# Fitting a nanobody to the flavoprotein NrdI

How do you cover a hydrophobic surface when charged side chains and exposed backbone groups lie among the nonpolar ones? That is the problem at this site on NrdI, the class Ib ribonucleoside-diphosphate reductase assembly flavoprotein of Treponema pectinovorum. Burying nonpolar surface generally helps, but a polar group stripped of water needs a new partner.

Target sequence: MKIIYATAHGSTRKFLDKLAVTDALELKDGSEKVSEDFILFTPTTGNGLVPENVKTFLKDNHLHLKAVVGNCSSARHAKTFGFAADSISQEYKVPVLFKYEGEGSQSDVTIMKNLIAAW

Starting nanobody (VHH): QVQLQESGGGLVQPGGSLRLSCAASGRTDGIENMSWFRQAPGKEREFVATARWETGNTFYADSVQGRFTVSRDNAKNTVYLQMNSLKPEDTAVYYCAILRRISIGSYELYWGQGTQVTVSS

Structure prediction before any mutation:
């Protein structure tokens, strides 16, 4: 299963490093095209919004989207924790696989390894 | 701690139906979703179906779409998997899993022991 991600400050890259994911595609402007099924990792932007590069990418590639993982920099923003993932899930009818804070705890790494391996 | 109790597995002929149940007990506050996975002999464990606890929204693997239905009973903390039009390739150990939120941004994943489903003439 391909991993595709967006990140604001590199915390998703660090989480993927902890997962030993070595071939993930980082979205730049969202014009990328894929022909394989994928799991998307995305942060939530201010006010709970989907990042623009993610919105652009999914317009053309959503048929290959199988699940989404949400990230937030801090759980102090509980009102909007992982809302980008929820919005994507609702729009494209895919499950939210997981949500994590910051760079992910060791517990988050363990959970995510189990879920990805089964997807 | 969360305890998962699975039931409903068994032997059935092709074209038949089974209904699996998975009841959660113990610390069941904060359930995010309850899911079904399966593992056939010699294969990796694979996703089957999930239900979001709060919304009731359901999602299915392509291989079971249209044949399997996941549902939940929040009052009983139980998820069901109705399996119709069963095929030999559905033969597997079926596992229940729950993702439980302990606090904002902190989760635990719990697995059942599995129940055998065998589809054979």
């Amino acid at each position: 299963m391909k991993i595709i991600y967006a990140t604001a400050h590199g915390s998703t890259r660090k989480f993927l490093d902890k997962l030993a994911v070595t071939d993930a595609l980082e979205l730049k402007d969202g014009s990328e095209k894929v022909s394989e099924d994928f799991i998307l990792f995305t942060p939530t932007t201010g006010n709970g919004l989907v990042p623009e590069n993610v919105k652009t990418f999914l317009k053309d590639n959503h048929l290959h989207l199988k699940a989404v993982v949400g990230n937030c920099s801090s759980a102090r923003h509980a009102k909007t924790f992982g809302f980008a993932a929820d919005s994507i899930s609702q729009e494209y009818k895919v499950p939210v696989l997981f949500k994590y804070e910051g760079e992910g705890s060791q517990s988050d790494v363990t959970i995510m390894k189990n879920l990805i391996a089964a997807w | 701690q969360v305890q998962l109790q699975e039931s409903g597995g068994g032997l059935v002929q092709p074209g038949g139906s089974l209904r699996l149940s998975c009841a959660a007990s113990g610390r069941t506050d904060g359930i995010e979703n309850m899911s079904w996975f399966r593992q056939a002999p010699g294969k990796e464990r694979e996703f089957v179906a999930t239900a979001r606890w709060e919304t009731g929204n359901t999602f299915y693997a392509d291989s079971v779409q249209g044949r399997f239905t996941v549902s939940r009973d929040n009052a009983k903390n139980t998820v069901y998997l109705q399996m119709n039009s069963l095929k030999p390739e559905d033969t597997a150990v079926y596992y229940c899993a729950i993702l439980r939120r302990i606090s904002i941004g902190s989760y635990e994943l719990y697995w059942g022991q599995g129940t055998q489903v065998t589809v054979s003439s």

All structures and outcomes here are computed, and none has been checked at the bench. Numbering is sequential along each chain and follows no antibody scheme.

In the starting model, the binder's CDR3 covers target Phe81, Phe98 and Ile111, its CDR2 lies against target Lys93 to Pro95, and its framework meets target Lys66, Ala118 and Trp119. Each variant is built on and compared with the current lead, initially this design.

## 1. Gly105 and Leu109

The binder's CDR3 gets glutamate in place of Gly105, which grazes target Phe81, Glu101 and Asp108, and phenylalanine in place of Leu109, which rests on target Ile111. The variant scores far below the starting design and is dropped. The model cannot place it reliably. An acid near target acids, or extra bulk at either position, could be responsible.

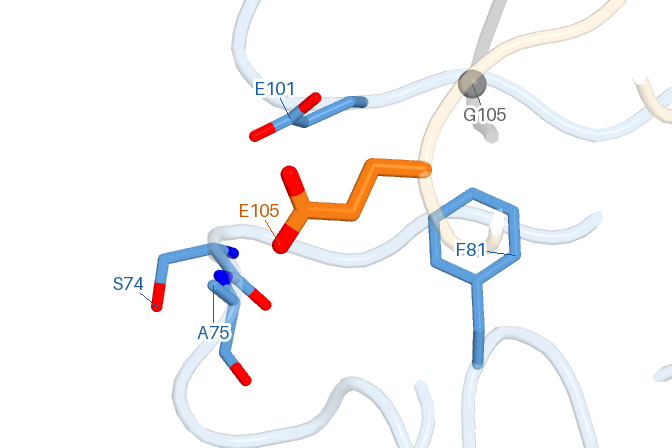
Glutamate in place of Gly105 near target Phe81 and Glu101, with the old residue gray, the new one orange and target residues blue. Only one of the repeated predictions is pictured each time, with dashes for its possible hydrogen bonds; only those that persist from model to model count as bonds in the text.

## 2. Asn33

CDR1 takes threonine in place of Asn33, which only brushes target Val96. This is predicted to be advantageous, and the variant becomes the current lead. Thr33 makes no persistent contact with the target, so the contacts do not explain the gain.

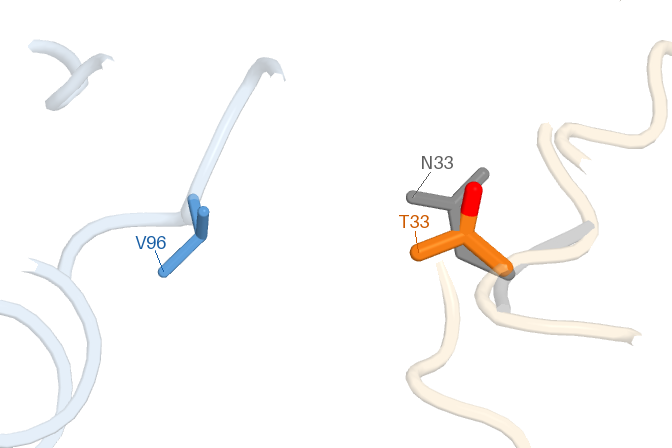
Threonine in place of Asn33, with target Val96.

## 3. Leu99

Methionine goes in place of Leu99, a CDR3 residue lying against target Phe98. The result is inferior by the score, so leucine stays. Met99 reaches both target Phe98 and Ile111, but its more flexible chain may cost more to hold still than the added contact repays.

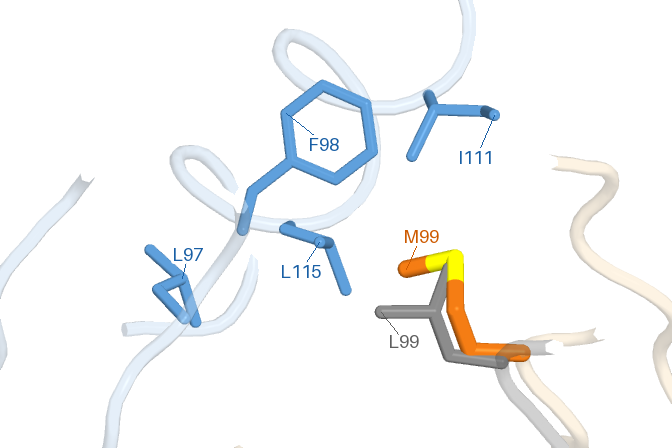
Methionine in place of Leu99, beside target Phe98 and Ile111.

## 4. Ile104

The edit is asparagine in place of Ile104, which sits in CDR3 against target Ala75, Ala78 and Phe81. It is computed to be strongly unfavorable and is not kept. No dependable binding geometry emerges. Methyl groups and a phenyl ring probably offer an amide little in exchange for the water it would lose.

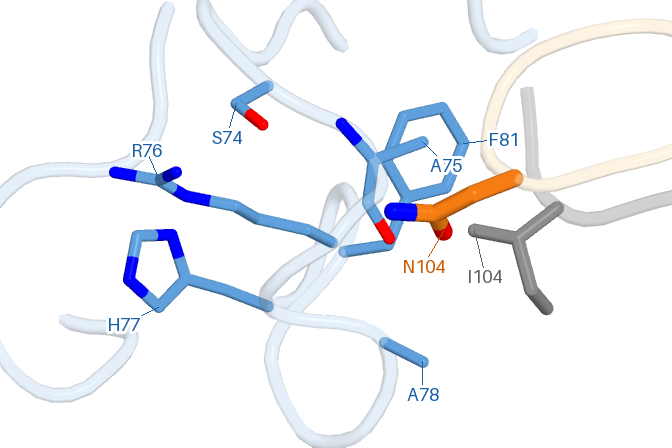
Asparagine in place of Ile104, overlaid on the earlier pose near target Ala75, Ala78 and Phe81.

## 5. Arg52

CDR2 receives lysine in place of Arg52, which forms a salt bridge with target Asp86 but also lies near the positive target Lys99. The variant scores about level with the current lead, which keeps arginine. Lys52 has no lasting target contact. Losing an attraction and a repulsion together may roughly cancel out.

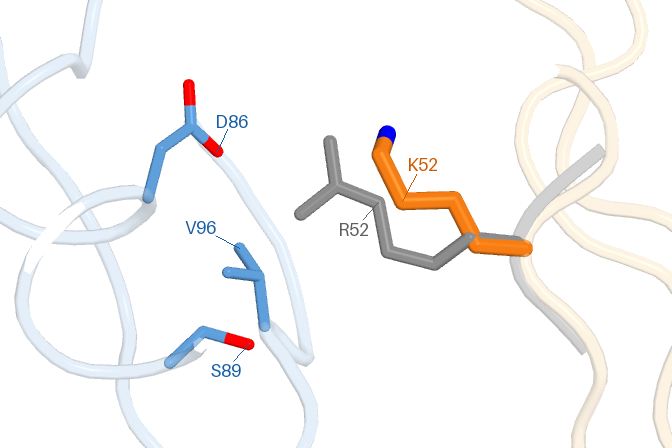
Lysine in place of Arg52, with target Asp86, Ser89 and Val96.

## 6. Phe59 and Gly105

This variant has histidine in place of Phe59, which covers target Lys93, Val94 and Pro95 from CDR2, and isoleucine in place of Gly105, which skims target Phe81 and Glu101. The pair is predicted to be very damaging and is discarded. Its placement on the target is uncertain. Histidine is more polar than phenylalanine, and isoleucine restricts a backbone that glycine leaves free, so either could contribute.

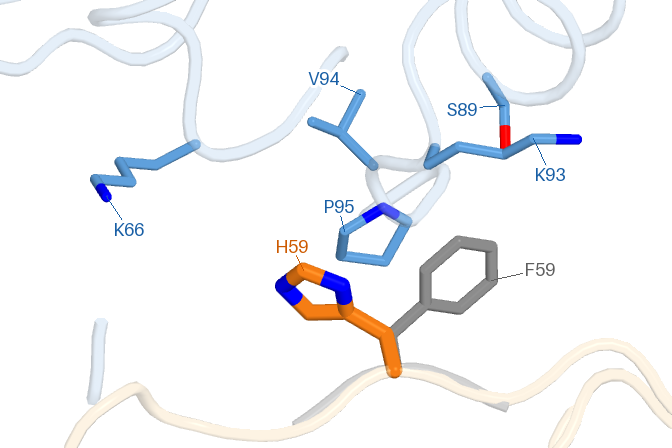
Histidine in place of Phe59, overlaid on the earlier pose beside target Lys93, Val94 and Pro95.

## 7. Leu109

Here glutamine stands in place of Leu109, which in the current lead touches Ile111 and Leu115 on a target helix. The variant scores below the lead, and leucine is retained. Gln109 still meets target Ile111 but loses Leu115, suggesting that a branched hydrocarbon suits this helix face better than a polar tip.

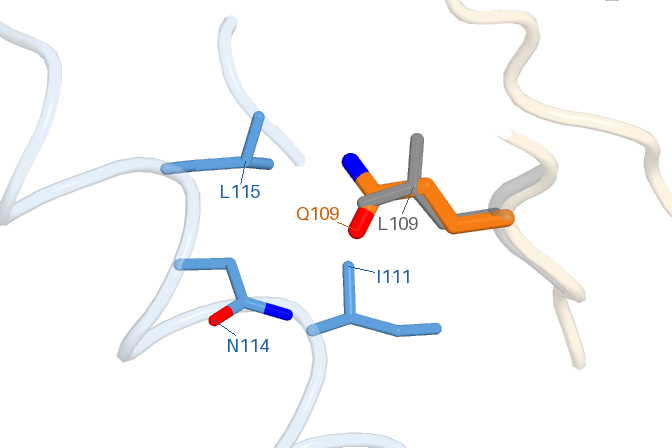
Glutamine in place of Leu109, facing target Ile111, Asn114 and Leu115.

## 8. Ile104

Glycine in place of Ile104 removes the side chain that contacts target Ala75, Ala78 and Phe81. This variant is far inferior by the score and is set aside. The model finds no convincing arrangement for the complex. Together with the asparagine result, this points to a need for nonpolar bulk, although glycine may also loosen the loop.

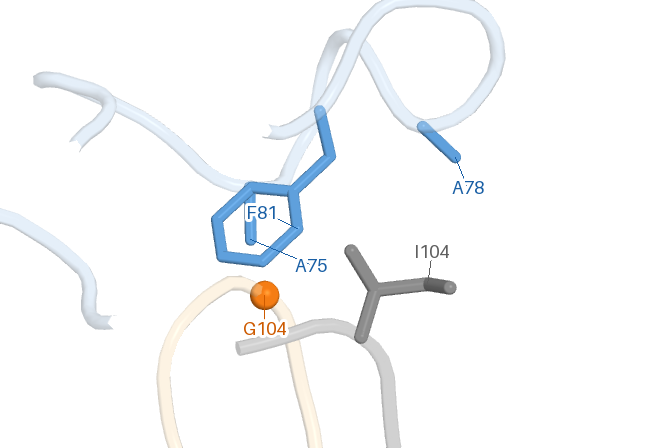
Glycine in place of Ile104, superimposed on the earlier pose with target Ala75, Ala78 and Phe81.

## 9. Leu99 and Leu109

CDR3 gets phenylalanine in place of Leu99, next to target Phe98, and alanine in place of Leu109, next to target Ile111 and Leu115. Together they are computed to be highly unfavorable, so both leucines remain. No contacts can be assigned with confidence. The ring might crowd one spot while alanine leaves a gap at the other, but the effects cannot be separated.

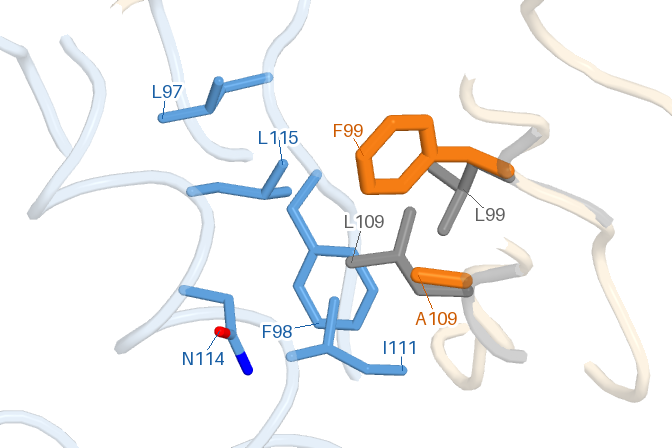
Phenylalanine in place of Leu99 and alanine in place of Leu109, overlaid on the earlier pose near target Phe98, Ile111 and Leu115.

## 10. Ile104 and Leu109

The edits are leucine in place of Ile104, which meets target Ala75, Ala78 and Phe81, and valine in place of Leu109, which meets target Ile111 and Leu115. The variant scores far below the current lead and goes no further. It has no reliable docked position. Both new residues are aliphatic, so branching or reach probably matters at one or both sites.

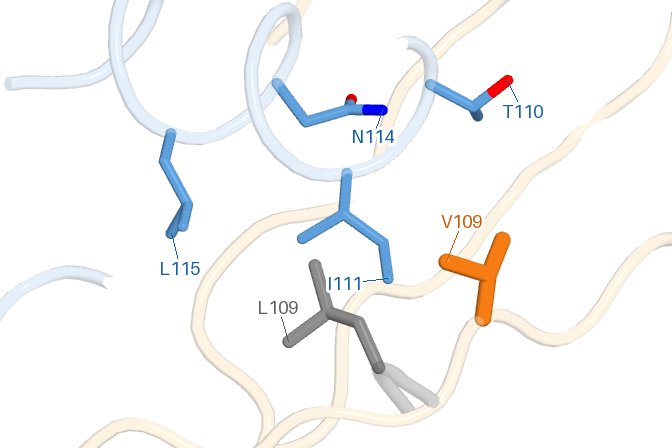
Valine in place of Leu109, with target Ile111, Asn114 and Leu115.

## 11. Phe59

Tyrosine in place of Phe59 adds a hydroxyl to the ring lying on target Lys93, Val94 and Pro95. The edit is predicted to be damaging and is not adopted. Tyr59 keeps those contacts and adds a hydrogen bond to target Ser89. Perhaps that bond fails to repay the cost of taking the hydroxyl out of water.

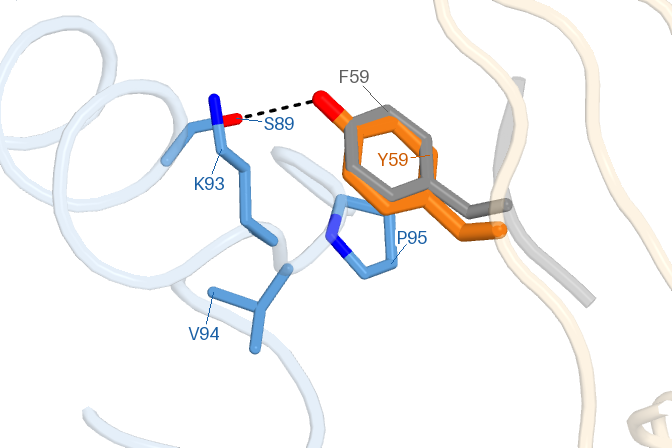
Tyrosine in place of Phe59, near target Ser89, Lys93, Val94 and Pro95.

## 12. Tyr107

CDR3 takes arginine in place of Tyr107, which leans on target Phe98 and Lys99. The variant is far superior by the score and becomes the current lead, carrying Thr33 with it.

Arg107 lies against the same target residues. Elsewhere, binder Arg52 is no longer close to target Lys99, while binder Asp62 comes near target Asp37, exchanging one like-charge pairing for another. Arginine may preserve the packing while presenting a better hydrated tip, but the contacts do not clearly account for so large a gain.

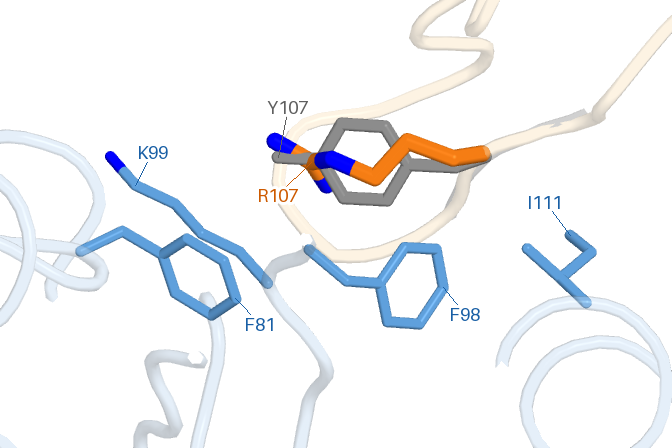
Arginine in place of Tyr107, beside target Phe98 and Lys99.

## 13. Thr50

In CDR2, isoleucine goes in place of Thr50, which has only marginal contact with target Pro95. The edit is predicted to be tolerated, with no clear change, and the lead keeps threonine. Ile50 does settle against the proline, but that extra packing apparently adds little.

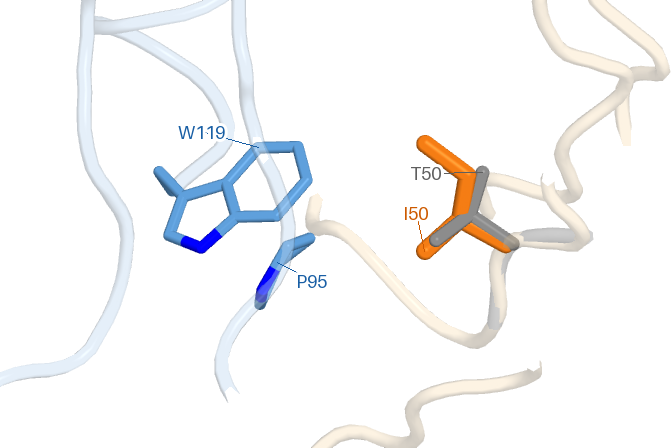
Isoleucine in place of Thr50, with target Pro95 and Trp119.

## 14. Phe59 and Arg107

This variant combines tyrosine in place of Phe59, on target Lys93 to Pro95, with valine in place of Arg107, on target Phe98 and Lys99. It scores far below the current lead, and neither edit is kept.

Tyr59 again holds its packing and bonds to target Ser89. Val107 touches target Phe98 but not Lys99, and binder Ile104 loses target Ala75. Tyrosine alone is unfavorable in variant 11, and valine's short reach plausibly adds to the loss.

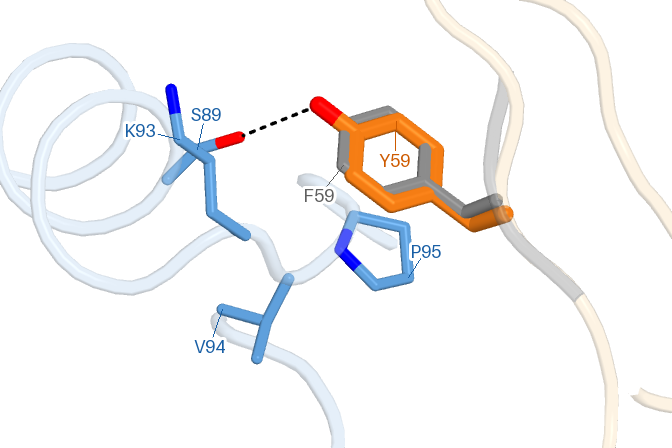
Tyrosine in place of Phe59, shown with target Ser89 and Lys93 to Pro95.

## 15. Arg52 and Phe59

CDR2 receives glutamate in place of Arg52, which now just grazes target Val96, and methionine in place of Phe59, which covers target Lys93, Val94 and Pro95. The combination is computed to be favorable, and both edits enter the current lead.

The binder shifts on the target. Glu52 rests against target Pro95 and Val96 and hydrogen bonds to target Ser89 and the Val96 backbone, despite the nearby negative charge of target Asp86. Met59 lies among target Lys66, Ala67, Pro95 and Leu97, and binder Asn57 gains hydrogen bonds to the side chain and backbone of target Ser89.

In the framework, Phe37 moves from target Ala118 to Leu115, Phe47 loses its backbone hydrogen bond with target Ala118, and Asp62 loses its salt bridge with target Lys66. The new CDR2 network seems to outweigh these losses, though neither edit can take the credit alone.

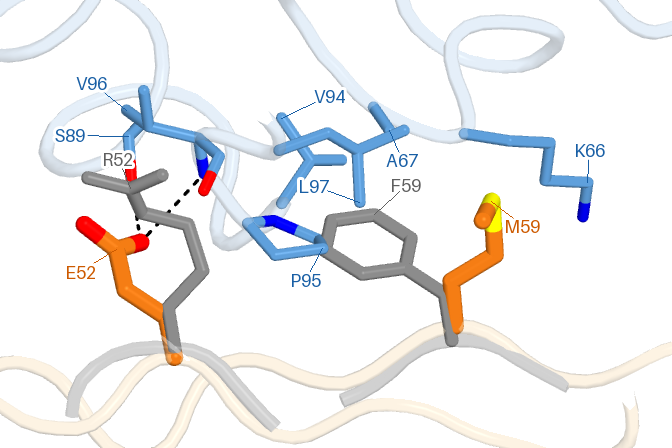
Glutamate in place of Arg52 and methionine in place of Phe59, with the old binder overlaid on the new pose near target Lys66, Ser89, Pro95 and Val96.

## 16. Ile104 and Arg107

CDR3 gets aspartate in place of Ile104, still against target Ala75, Ala78 and Phe81, and lysine in place of Arg107, now against target Phe98. The result is inferior by the score, so the lead stands.

Asp104 has no stable target contact, while Lys107 keeps target Phe98 and bonds to the backbone of target Lys99. The framework regains its contacts with target Ala118. Binder Glu52 parts from target Asp86 and Ser89, and binder Asn57 loses its bond to the Ser89 backbone. Uncovering the nonpolar patch is a likely cost, though it is not isolated here.

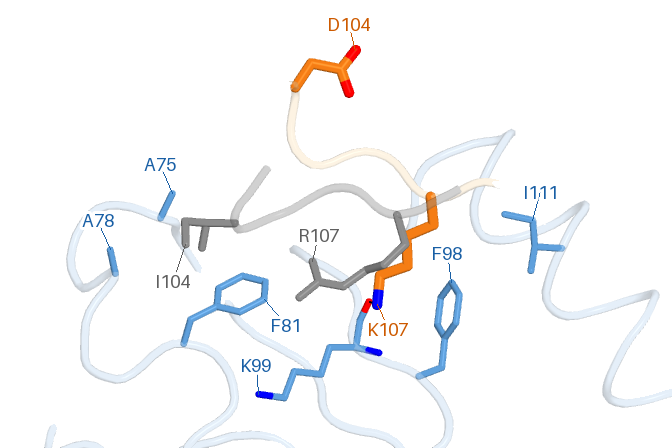
Aspartate in place of Ile104 and lysine in place of Arg107, with target Ala75, Ala78, Phe81, Phe98 and Lys99.

## 17. Glu52

Leucine goes in place of Glu52, which sits near target Asp86, touches Pro95 and Val96, and bonds to Ser89 and the Val96 backbone. This is predicted to be severely damaging, and glutamate stays. The model yields no trustworthy complex. Leucine removes the charge repulsion but cannot make the side-chain hydrogen bonds, which suggests that they matter more in the shifted arrangement.

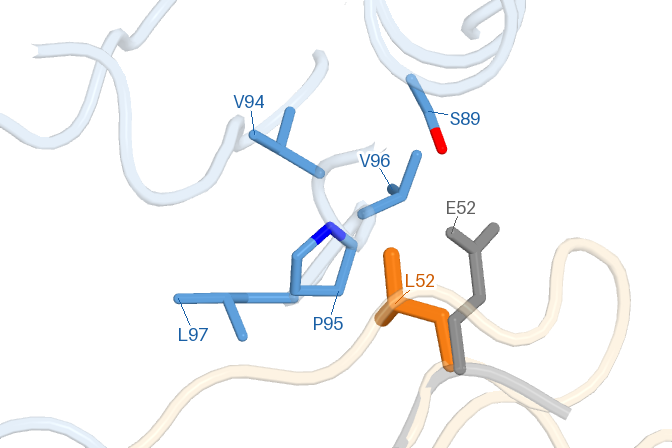
Leucine in place of Glu52, superimposed on the earlier pose beside target Ser89, Pro95 and Val96.

## 18. Thr33

CDR1 takes proline in place of Thr33, which lightly touches target Val96 and Leu97. The variant scores far below the current lead and is rejected. Its binding position is unresolved. With so little direct contact at stake, proline's rigid ring and missing backbone NH may be distorting the binder itself.

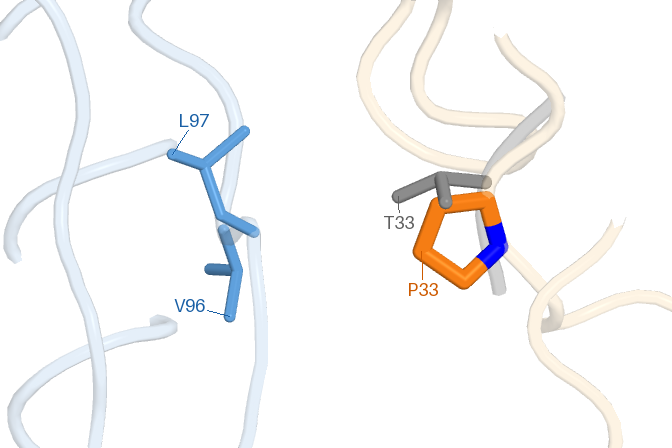
Proline in place of Thr33, overlaid on the earlier pose near target Val96 and Leu97.

## The final design and what the predictions favor

The best design is variant 15, which carries Thr33, Glu52, Met59 and Arg107. It scores far above the start, and its interface is predicted with confidence.

Final sequence: QVQLQESGGGLVQPGGSLRLSCAASGRTDGIETMSWFRQAPGKEREFVATAEWETGNTMYADSVQGRFTVSRDNAKNTVYLQMNSLKPEDTAVYYCAILRRISIGSRELYWGQGTQVTVSS

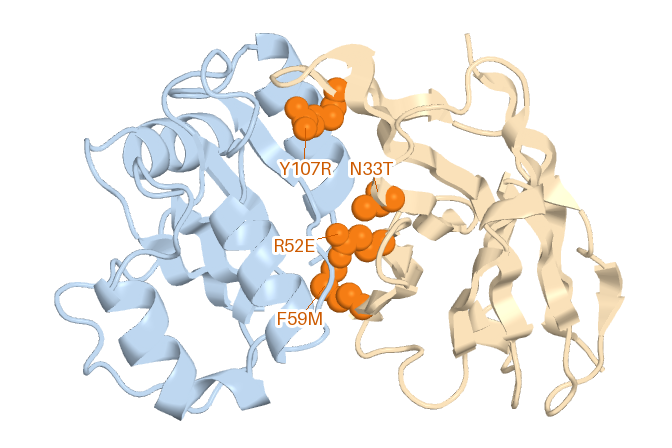
The final complex, with the target pale blue, the binder pale orange and side chains that differ from the start as orange spheres.

In CDR3, the predictions favor branched hydrocarbons of a particular shape: Ile104 on target Ala75, Ala78 and Phe81, Leu99 on target Phe98, and Leu109 on target Ile111, Asn114 and Leu115. They strongly prefer arginine to tyrosine at binder position 107, also beside target Phe98.

In CDR2, they favor hydrogen-bonding side chains, Glu52 and Asn57, facing target Ser89 and the nearby backbone, together with the flexible, nonpolar Met59 against target Pro95 and Leu97. Framework residues Phe37, Arg45, Phe47 and Trp111 cover the target's C-terminal end, though no edit tests them.

The models argue against polar or shortened side chains at the aliphatic CDR3 positions, leucine at binder position 52 and proline at 33. Replacing binder Gly105 looks risky, but is only tried alongside other edits. An added contact is not enough reason to keep an edit: binder Met99, Tyr59 and Ile50 each gain contact without improving predicted binding.